How does an antibody grip a surface where acidic side chains, which prefer to stay in water, lie among aromatic and aliphatic ones that prefer burial? This site on a DUF551 domain-containing protein posed that problem across a patch of helices and loops.

Target sequence: MNKFLANASAEVLELLDEVADEMVSLFSLSEAEAVARINAQWPEQKFLEDSDIVLHEDAYYWALFIYYDGEVPDWAPSADRSSWVPAPKPEAGTEYWTLG

Starting antibody Fv: VH: QVQLVQSGAEVKKPGASVKVSCKASGYTFLFYAIEWVRQAPRQGLEWMGEISIKFRAKRLNQKFKDRVTMTRDTSTSTVYMELSSLRSEDTAVYYCARFSYSIIFDYWGQGTLVTVSS VL: DIVMTQTPLSLSVTPGQPASISCRSSQSLVRRNRPTGLYWYLHKPGQPPQLLIYEVSNRASGVPDRFSGSGSGTDFTLKISRVEAEDVGVYYCMQAGYGPYTFGGGTKVEIK

All structures and outcomes here were computed predictions, and none was checked by experiment. HC and LC mark the antibody's heavy and light chains, each numbered sequentially, and residues without a chain label belong to the target.

## HC F31D

Compared with the starting design, HC F31D was predicted to enhance affinity. The CDR-H1 phenylalanine had rested against E49, whereas aspartate made no lasting contact, so the contacts did not explain the gain. This mutant became the working design.

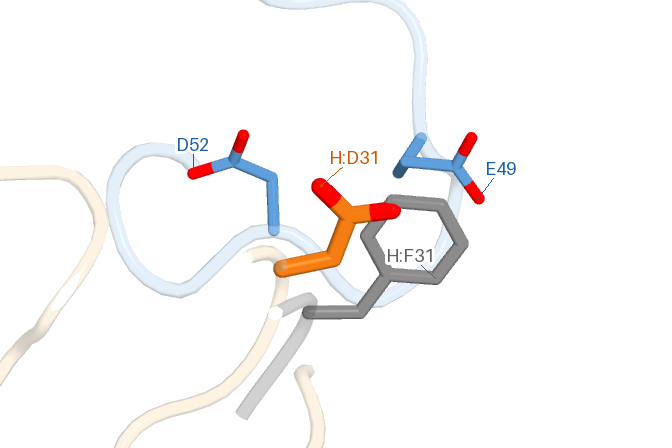
HC F31D near E49 and D52, with the old side chain gray, the new one orange and target residues blue. Here and below, any dashes link polar atoms that lie close in one sampled model; only those that persist from model to model count as bonds in the text.

## HC F99N

HC F99N was computed to be unfavorable for binding and was dropped. In CDR-H3, the phenylalanine had covered I53 and H56. The mutant could not be placed reliably, but a polar amide may have been a poor neighbor for I53.

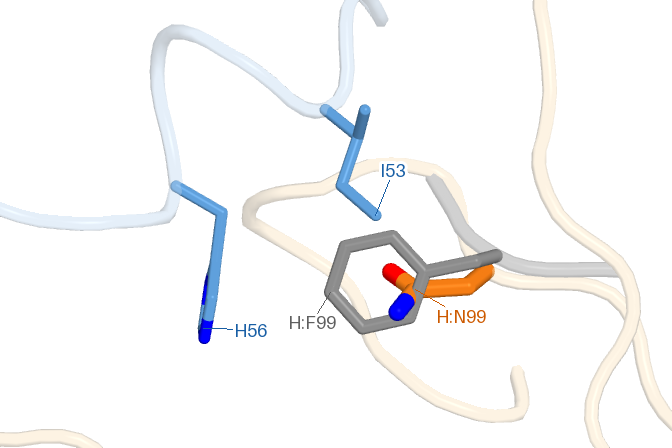
HC F99N overlaid on the earlier pose, beside I53 and H56.

## LC R34Q

In silico, LC R34Q lowered affinity sharply and was rejected. The CDR-L1 arginine had hydrogen-bonded to the L55 backbone and lain against D58. Shorter, uncharged glutamine perhaps could not replace it in that arrangement, although the mutant's geometry was uncertain.

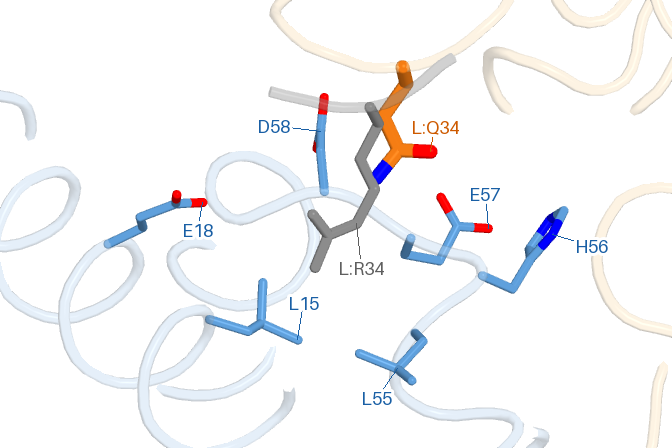
LC R34Q with E18, L55, H56 and D58.

## LC A96D

Predicted affinity for LC A96D was severely compromised, so alanine stayed. This CDR-L3 residue had hydrogen-bonded to H56 through its backbone. No dependable pose emerged, but aspartate plausibly forced extra bulk and charge into close quarters.

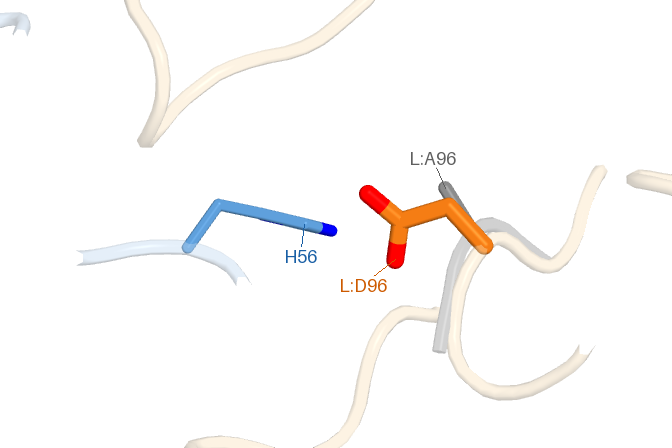
LC A96D overlaid on the earlier pose, beside H56.

## LC R32Y

Relative to the working design, LC R32Y was predicted to reduce affinity and was set aside. The CDR-L1 arginine had formed a salt bridge with E22. Tyrosine's placement was unclear, but a neutral ring could not have supplied that charge pairing.

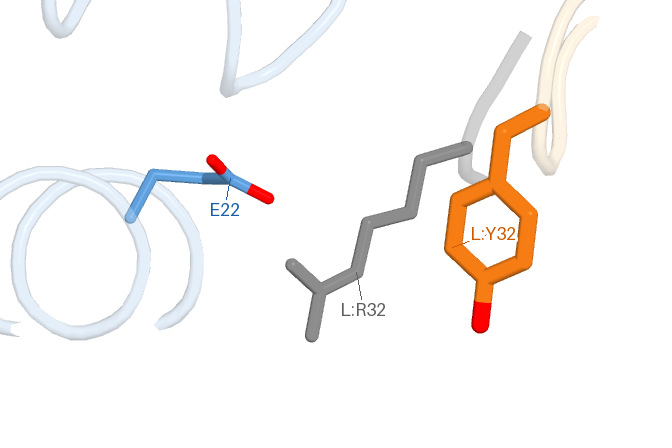
LC R32Y with E22.

## LC Y98T and LC Y101S

Together, LC Y98T and LC Y101S were modelled as highly unfavorable for binding, and neither was kept. In CDR-L3, LC Y98 had leaned on A76 and P77, while LC Y101 had hydrogen-bonded to E57 and contacted W75. The mutant lacked a convincing pose, possibly because short hydroxyl side chains could not span those distances.

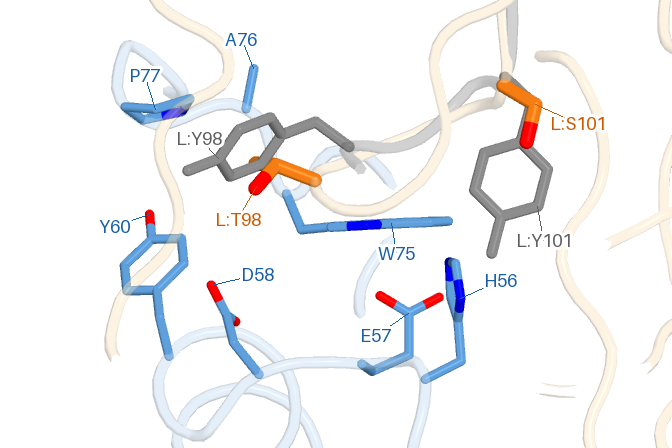
LC Y98T and LC Y101S overlaid on the earlier pose, near E57, W75, A76 and P77.

## LC Y98Q and LC G99A

In silico, LC Y98Q with LC G99A greatly lowered affinity, and both were discarded. The pair removed the ring beside A76 and P77 and enlarged a glycine that had grazed D74, W75 and A76. With the new contacts unresolved, neither mutation could be blamed alone.

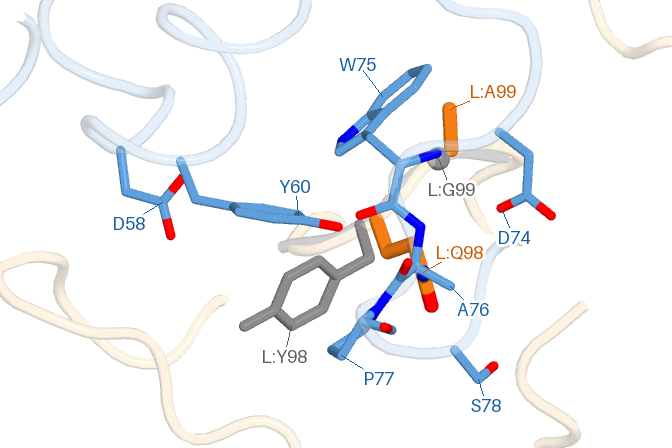
LC Y98Q and LC G99A overlaid on the earlier pose, near D74 through P77.

## HC I104P

Expected affinity for HC I104P was compromised, and isoleucine remained. It had packed against H56 from CDR-H3. Proline may have distorted the loop by restricting its backbone, though no trustworthy pose confirmed this.

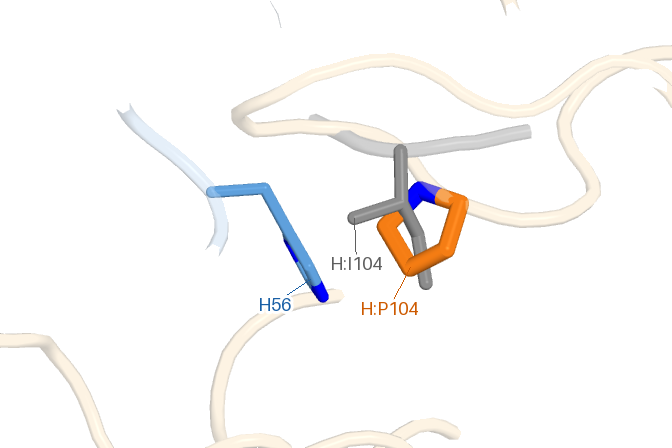
HC I104P with H56.

## HC R59M and LC Q27W

HC R59M with LC Q27W was predicted to reduce affinity far below that of the working design, which stayed unchanged. In CDR-H2, HC R59 had formed a salt bridge with E57 and lain against Y61 and W75, while LC Q27 in CDR-L1 had only brushed P77 and S78. Losing the charge seemed the likelier cause, but the mutations were not separated and the complex was poorly defined.

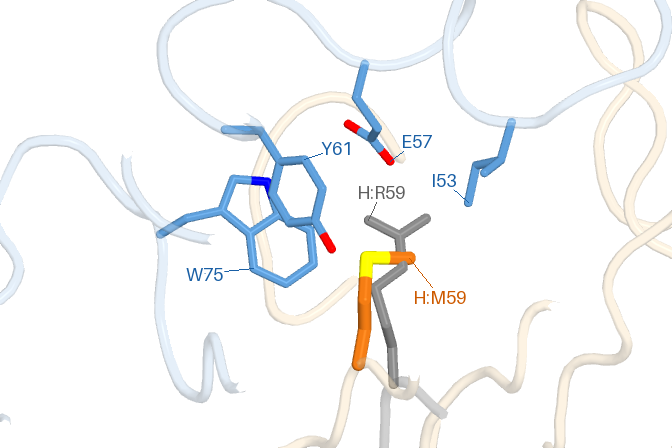
HC R59M with E57, Y61 and W75.

## HC E50R

HC E50R was computed to be strongly unfavorable for binding and was not retained. The CDR-H2 glutamate had scarcely touched I53, and the mutant gave no credible pose, so contacts explained little. Arginine may have been too long for this position, however acidic the target.

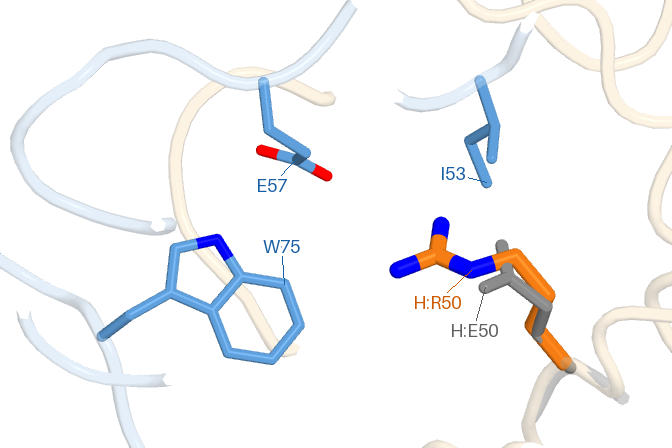
HC E50R overlaid on the earlier pose, near I53, E57 and W75.

## HC F99T

In silico, HC F99T raised affinity, and it entered the working design. Threonine only skimmed I53 and H56, where phenylalanine had packed, and the antibody shifted. HC E50 now lay against H56 and hydrogen-bonded to it, and HC W47 met W75. Meanwhile, LC R31, LC R32 and LC N33 lost their bonds to H56, E22 and E18, respectively. Since asparagine had fared worse here, smaller size alone was insufficient, and threonine's branched, partly nonpolar shape may have suited the new seating.

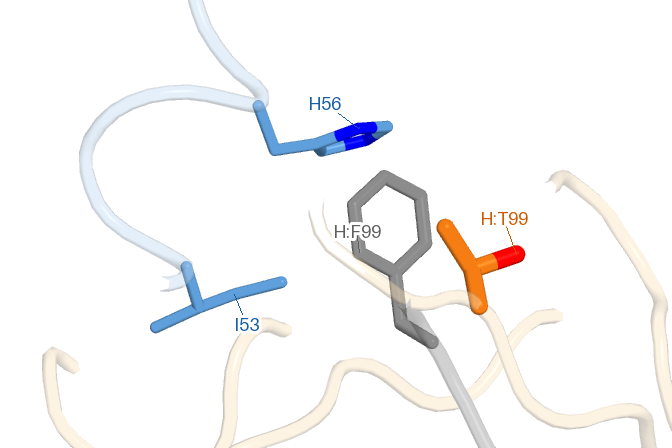
HC F99T with I53 and H56.

## HC D31Y

Modelled affinity for HC D31Y was compromised, so aspartate stayed. Both residues barely reached I53, and new packing of HC K54 on I53 did not explain the decline. Aspartate had now outranked two aromatic residues, suggesting that this position was better left polar and solvated.

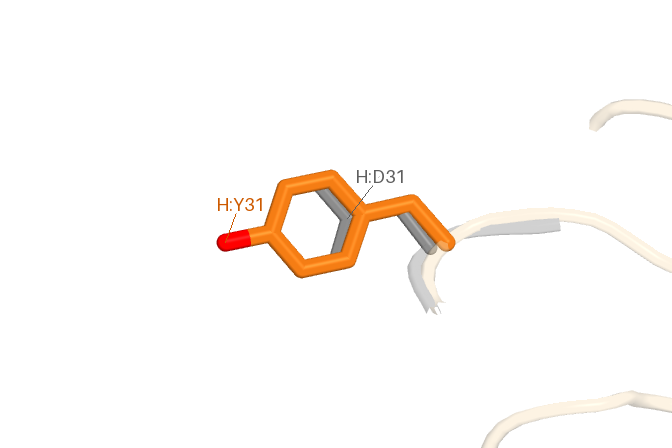
HC D31Y, with no target residue close enough to draw.

## HC R56N and LC G99Y

HC R56N with LC G99Y was predicted to enhance affinity over the working design, and both were carried forward. In CDR-H2, asparagine brushed F65 where arginine had made no steady contact. In CDR-L3, glycine had only grazed W75, whereas tyrosine packed against W75 and E57 and hydrogen-bonded to the latter.

Elsewhere, HC R59 gained a salt bridge with D58, the HC L60 backbone bonded to W75, and HC Q62 traded its bond to the P73 backbone for packing on W75. HC W47 stopped packing on W75, as did HC E50 on H56. The tyrosine offered a plausible explanation, but neither mutation was tested alone.

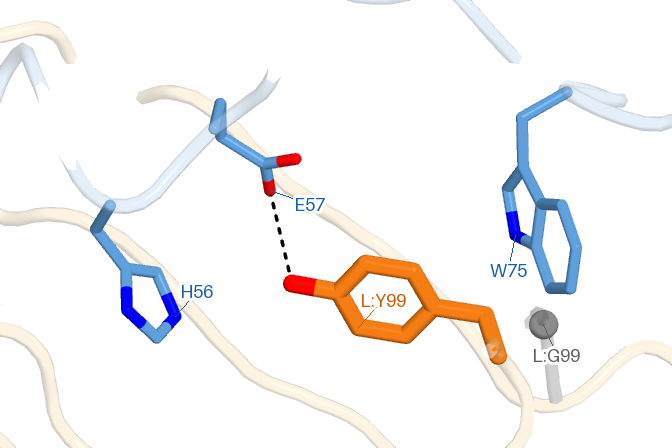
LC G99Y with H56, E57 and W75.

## HC E35Y

HC E35Y was modelled as unfavorable for binding and was left behind. The CDR-H1 glutamate had hardly touched H56, while tyrosine packed against it and formed a hydrogen bond. However, HC E50 lost its own bond to H56, and LC Y99 its packing on E57. The new contact apparently displaced more useful ones.

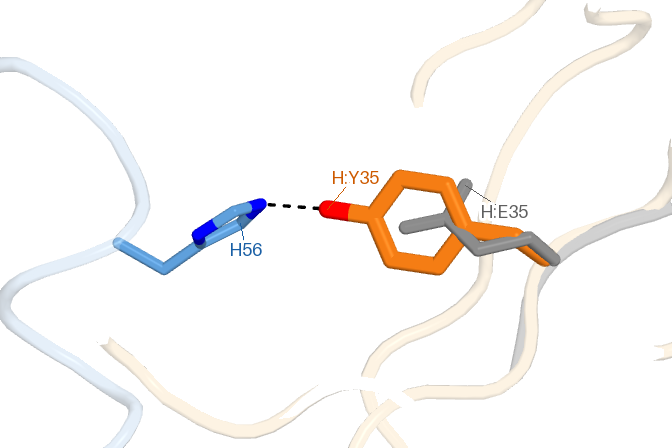
HC E35Y with H56.

## HC S52V and HC Y101N

In silico, HC S52V with HC Y101N raised affinity, and both joined the working design. In CDR-H2, valine turned serine's glancing contact with I53 into nonpolar packing. In CDR-H3, asparagine kept tyrosine's contacts with S51 and L55 and bonded to the D50 backbone, while the earlier backbone bond to H56 disappeared. HC K54 also settled against I53, and LC Y99 stopped packing on E57.

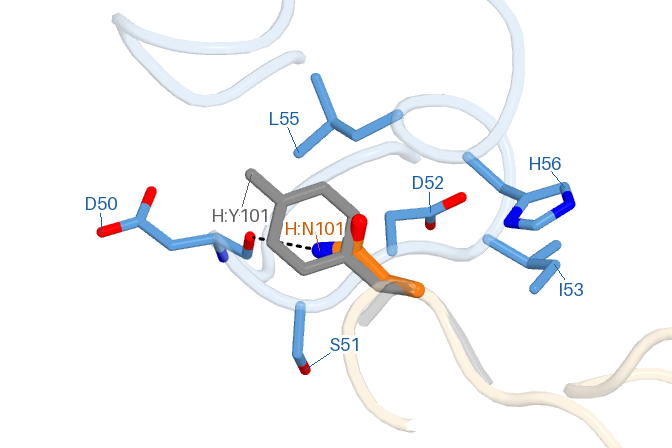
HC Y101N with D50, S51, L55 and H56.

## HC A33Y and HC A57Y

Predicted affinity for HC A33Y with HC A57Y was badly compromised, so both alanines remained. HC A33 in CDR-H1 had lightly touched I53, and HC A57 in CDR-H2 had nestled among Y61, W62 and F65. The mutant could not be positioned with confidence, perhaps because one or both rings lacked room.

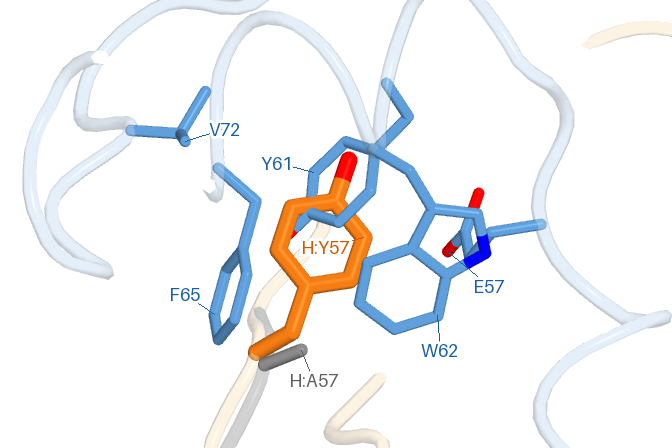
HC A57Y overlaid on the earlier pose, near Y61, W62 and F65.

## HC N101Y

The reversion HC N101Y was predicted to preserve affinity, and the working design kept asparagine. Tyrosine gave up the bond to D50 but still lay against S51 and L55. That bond therefore seemed dispensable, pointing to HC S52V as the likelier source of the earlier gain.

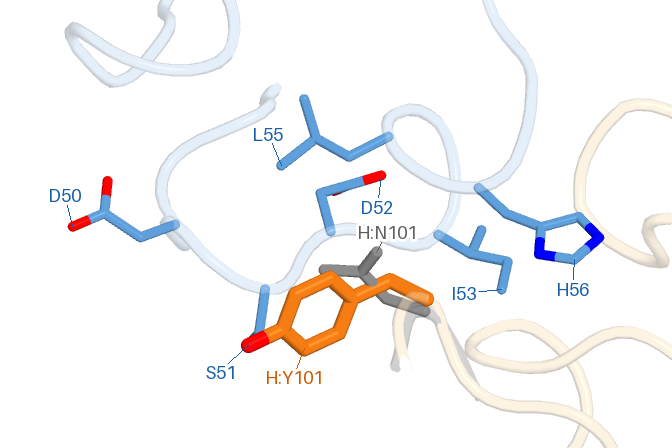
HC N101Y with D50, S51 and L55.

## LC R34Q and LC Y101W

LC R34Q with LC Y101W was computed to be neutral for binding and was not adopted. Glutamine lost arginine's faint contact with L55, and tryptophan replaced tyrosine's hydrogen bond to H56 with packing. LC Y99 also lost its bond to H56, while HC N101 gained bonds to the backbones of S51, D52 and H56. LC R34Q had been very costly earlier, so either the arginine mattered less in the shifted pose or tryptophan compensated.

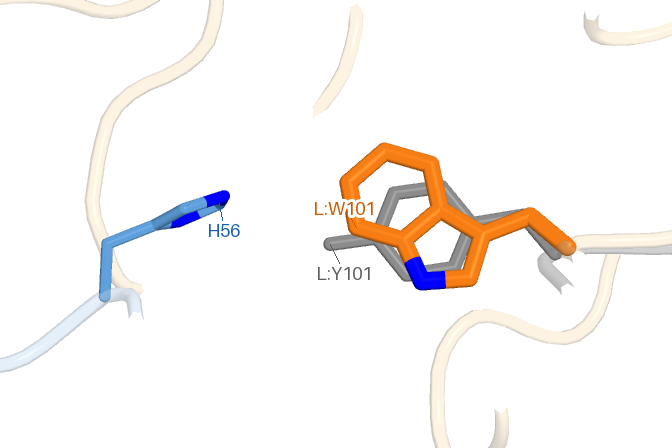
LC Y101W with H56.

## What the predictions favored

The best design ranked far above the start and had a confidently predicted interface. It carried HC F31D, HC S52V, HC R56N, HC F99T, HC Y101N and LC G99Y.

Final sequence: VH: QVQLVQSGAEVKKPGASVKVSCKASGYTFLDYAIEWVRQAPRQGLEWMGEIVIKFNAKRLNQKFKDRVTMTRDTSTSTVYMELSSLRSEDTAVYYCARTSNSIIFDYWGQGTLVTVSS VL: DIVMTQTPLSLSVTPGQPASISCRSSQSLVRRNRPTGLYWYLHKPGQPPQLLIYEVSNRASGVPDRFSGSGSGTDFTLKISRVEAEDVGVYYCMQAGYYPYTFGGGTKVEIK

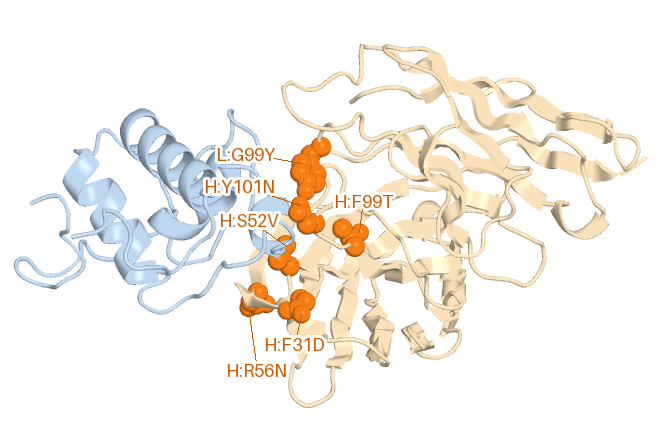
The final complex, with the target pale blue, the antibody pale orange and mutated side chains as orange spheres.

CDR-H2 carried much of the modelled interface. The predictions favored positive charges where they met acids: HC K54 at D52, HC R59 at E57 and D58, and framework HC K65 at D74. They favored nonpolar side chains of matching size, with HC V52 on I53, HC F55 against W42, F47, V54 and W62, and small HC A57 among Y61, W62 and F65. H56 drew hydrogen bonds from HC E50, LC Y99 and LC Y101, with LC Y99 also covering W75. Threonine was preferred at HC 99, while HC 101 accepted asparagine or tyrosine against S51 and L55.

The predictions disfavored aromatics at HC 31, tyrosine at HC 35, arginine at HC 50, proline at HC 104 and aspartate at LC 96. Paired mutations also cautioned against stripping the CDR-L3 rings or enlarging HC A33 and HC A57 together.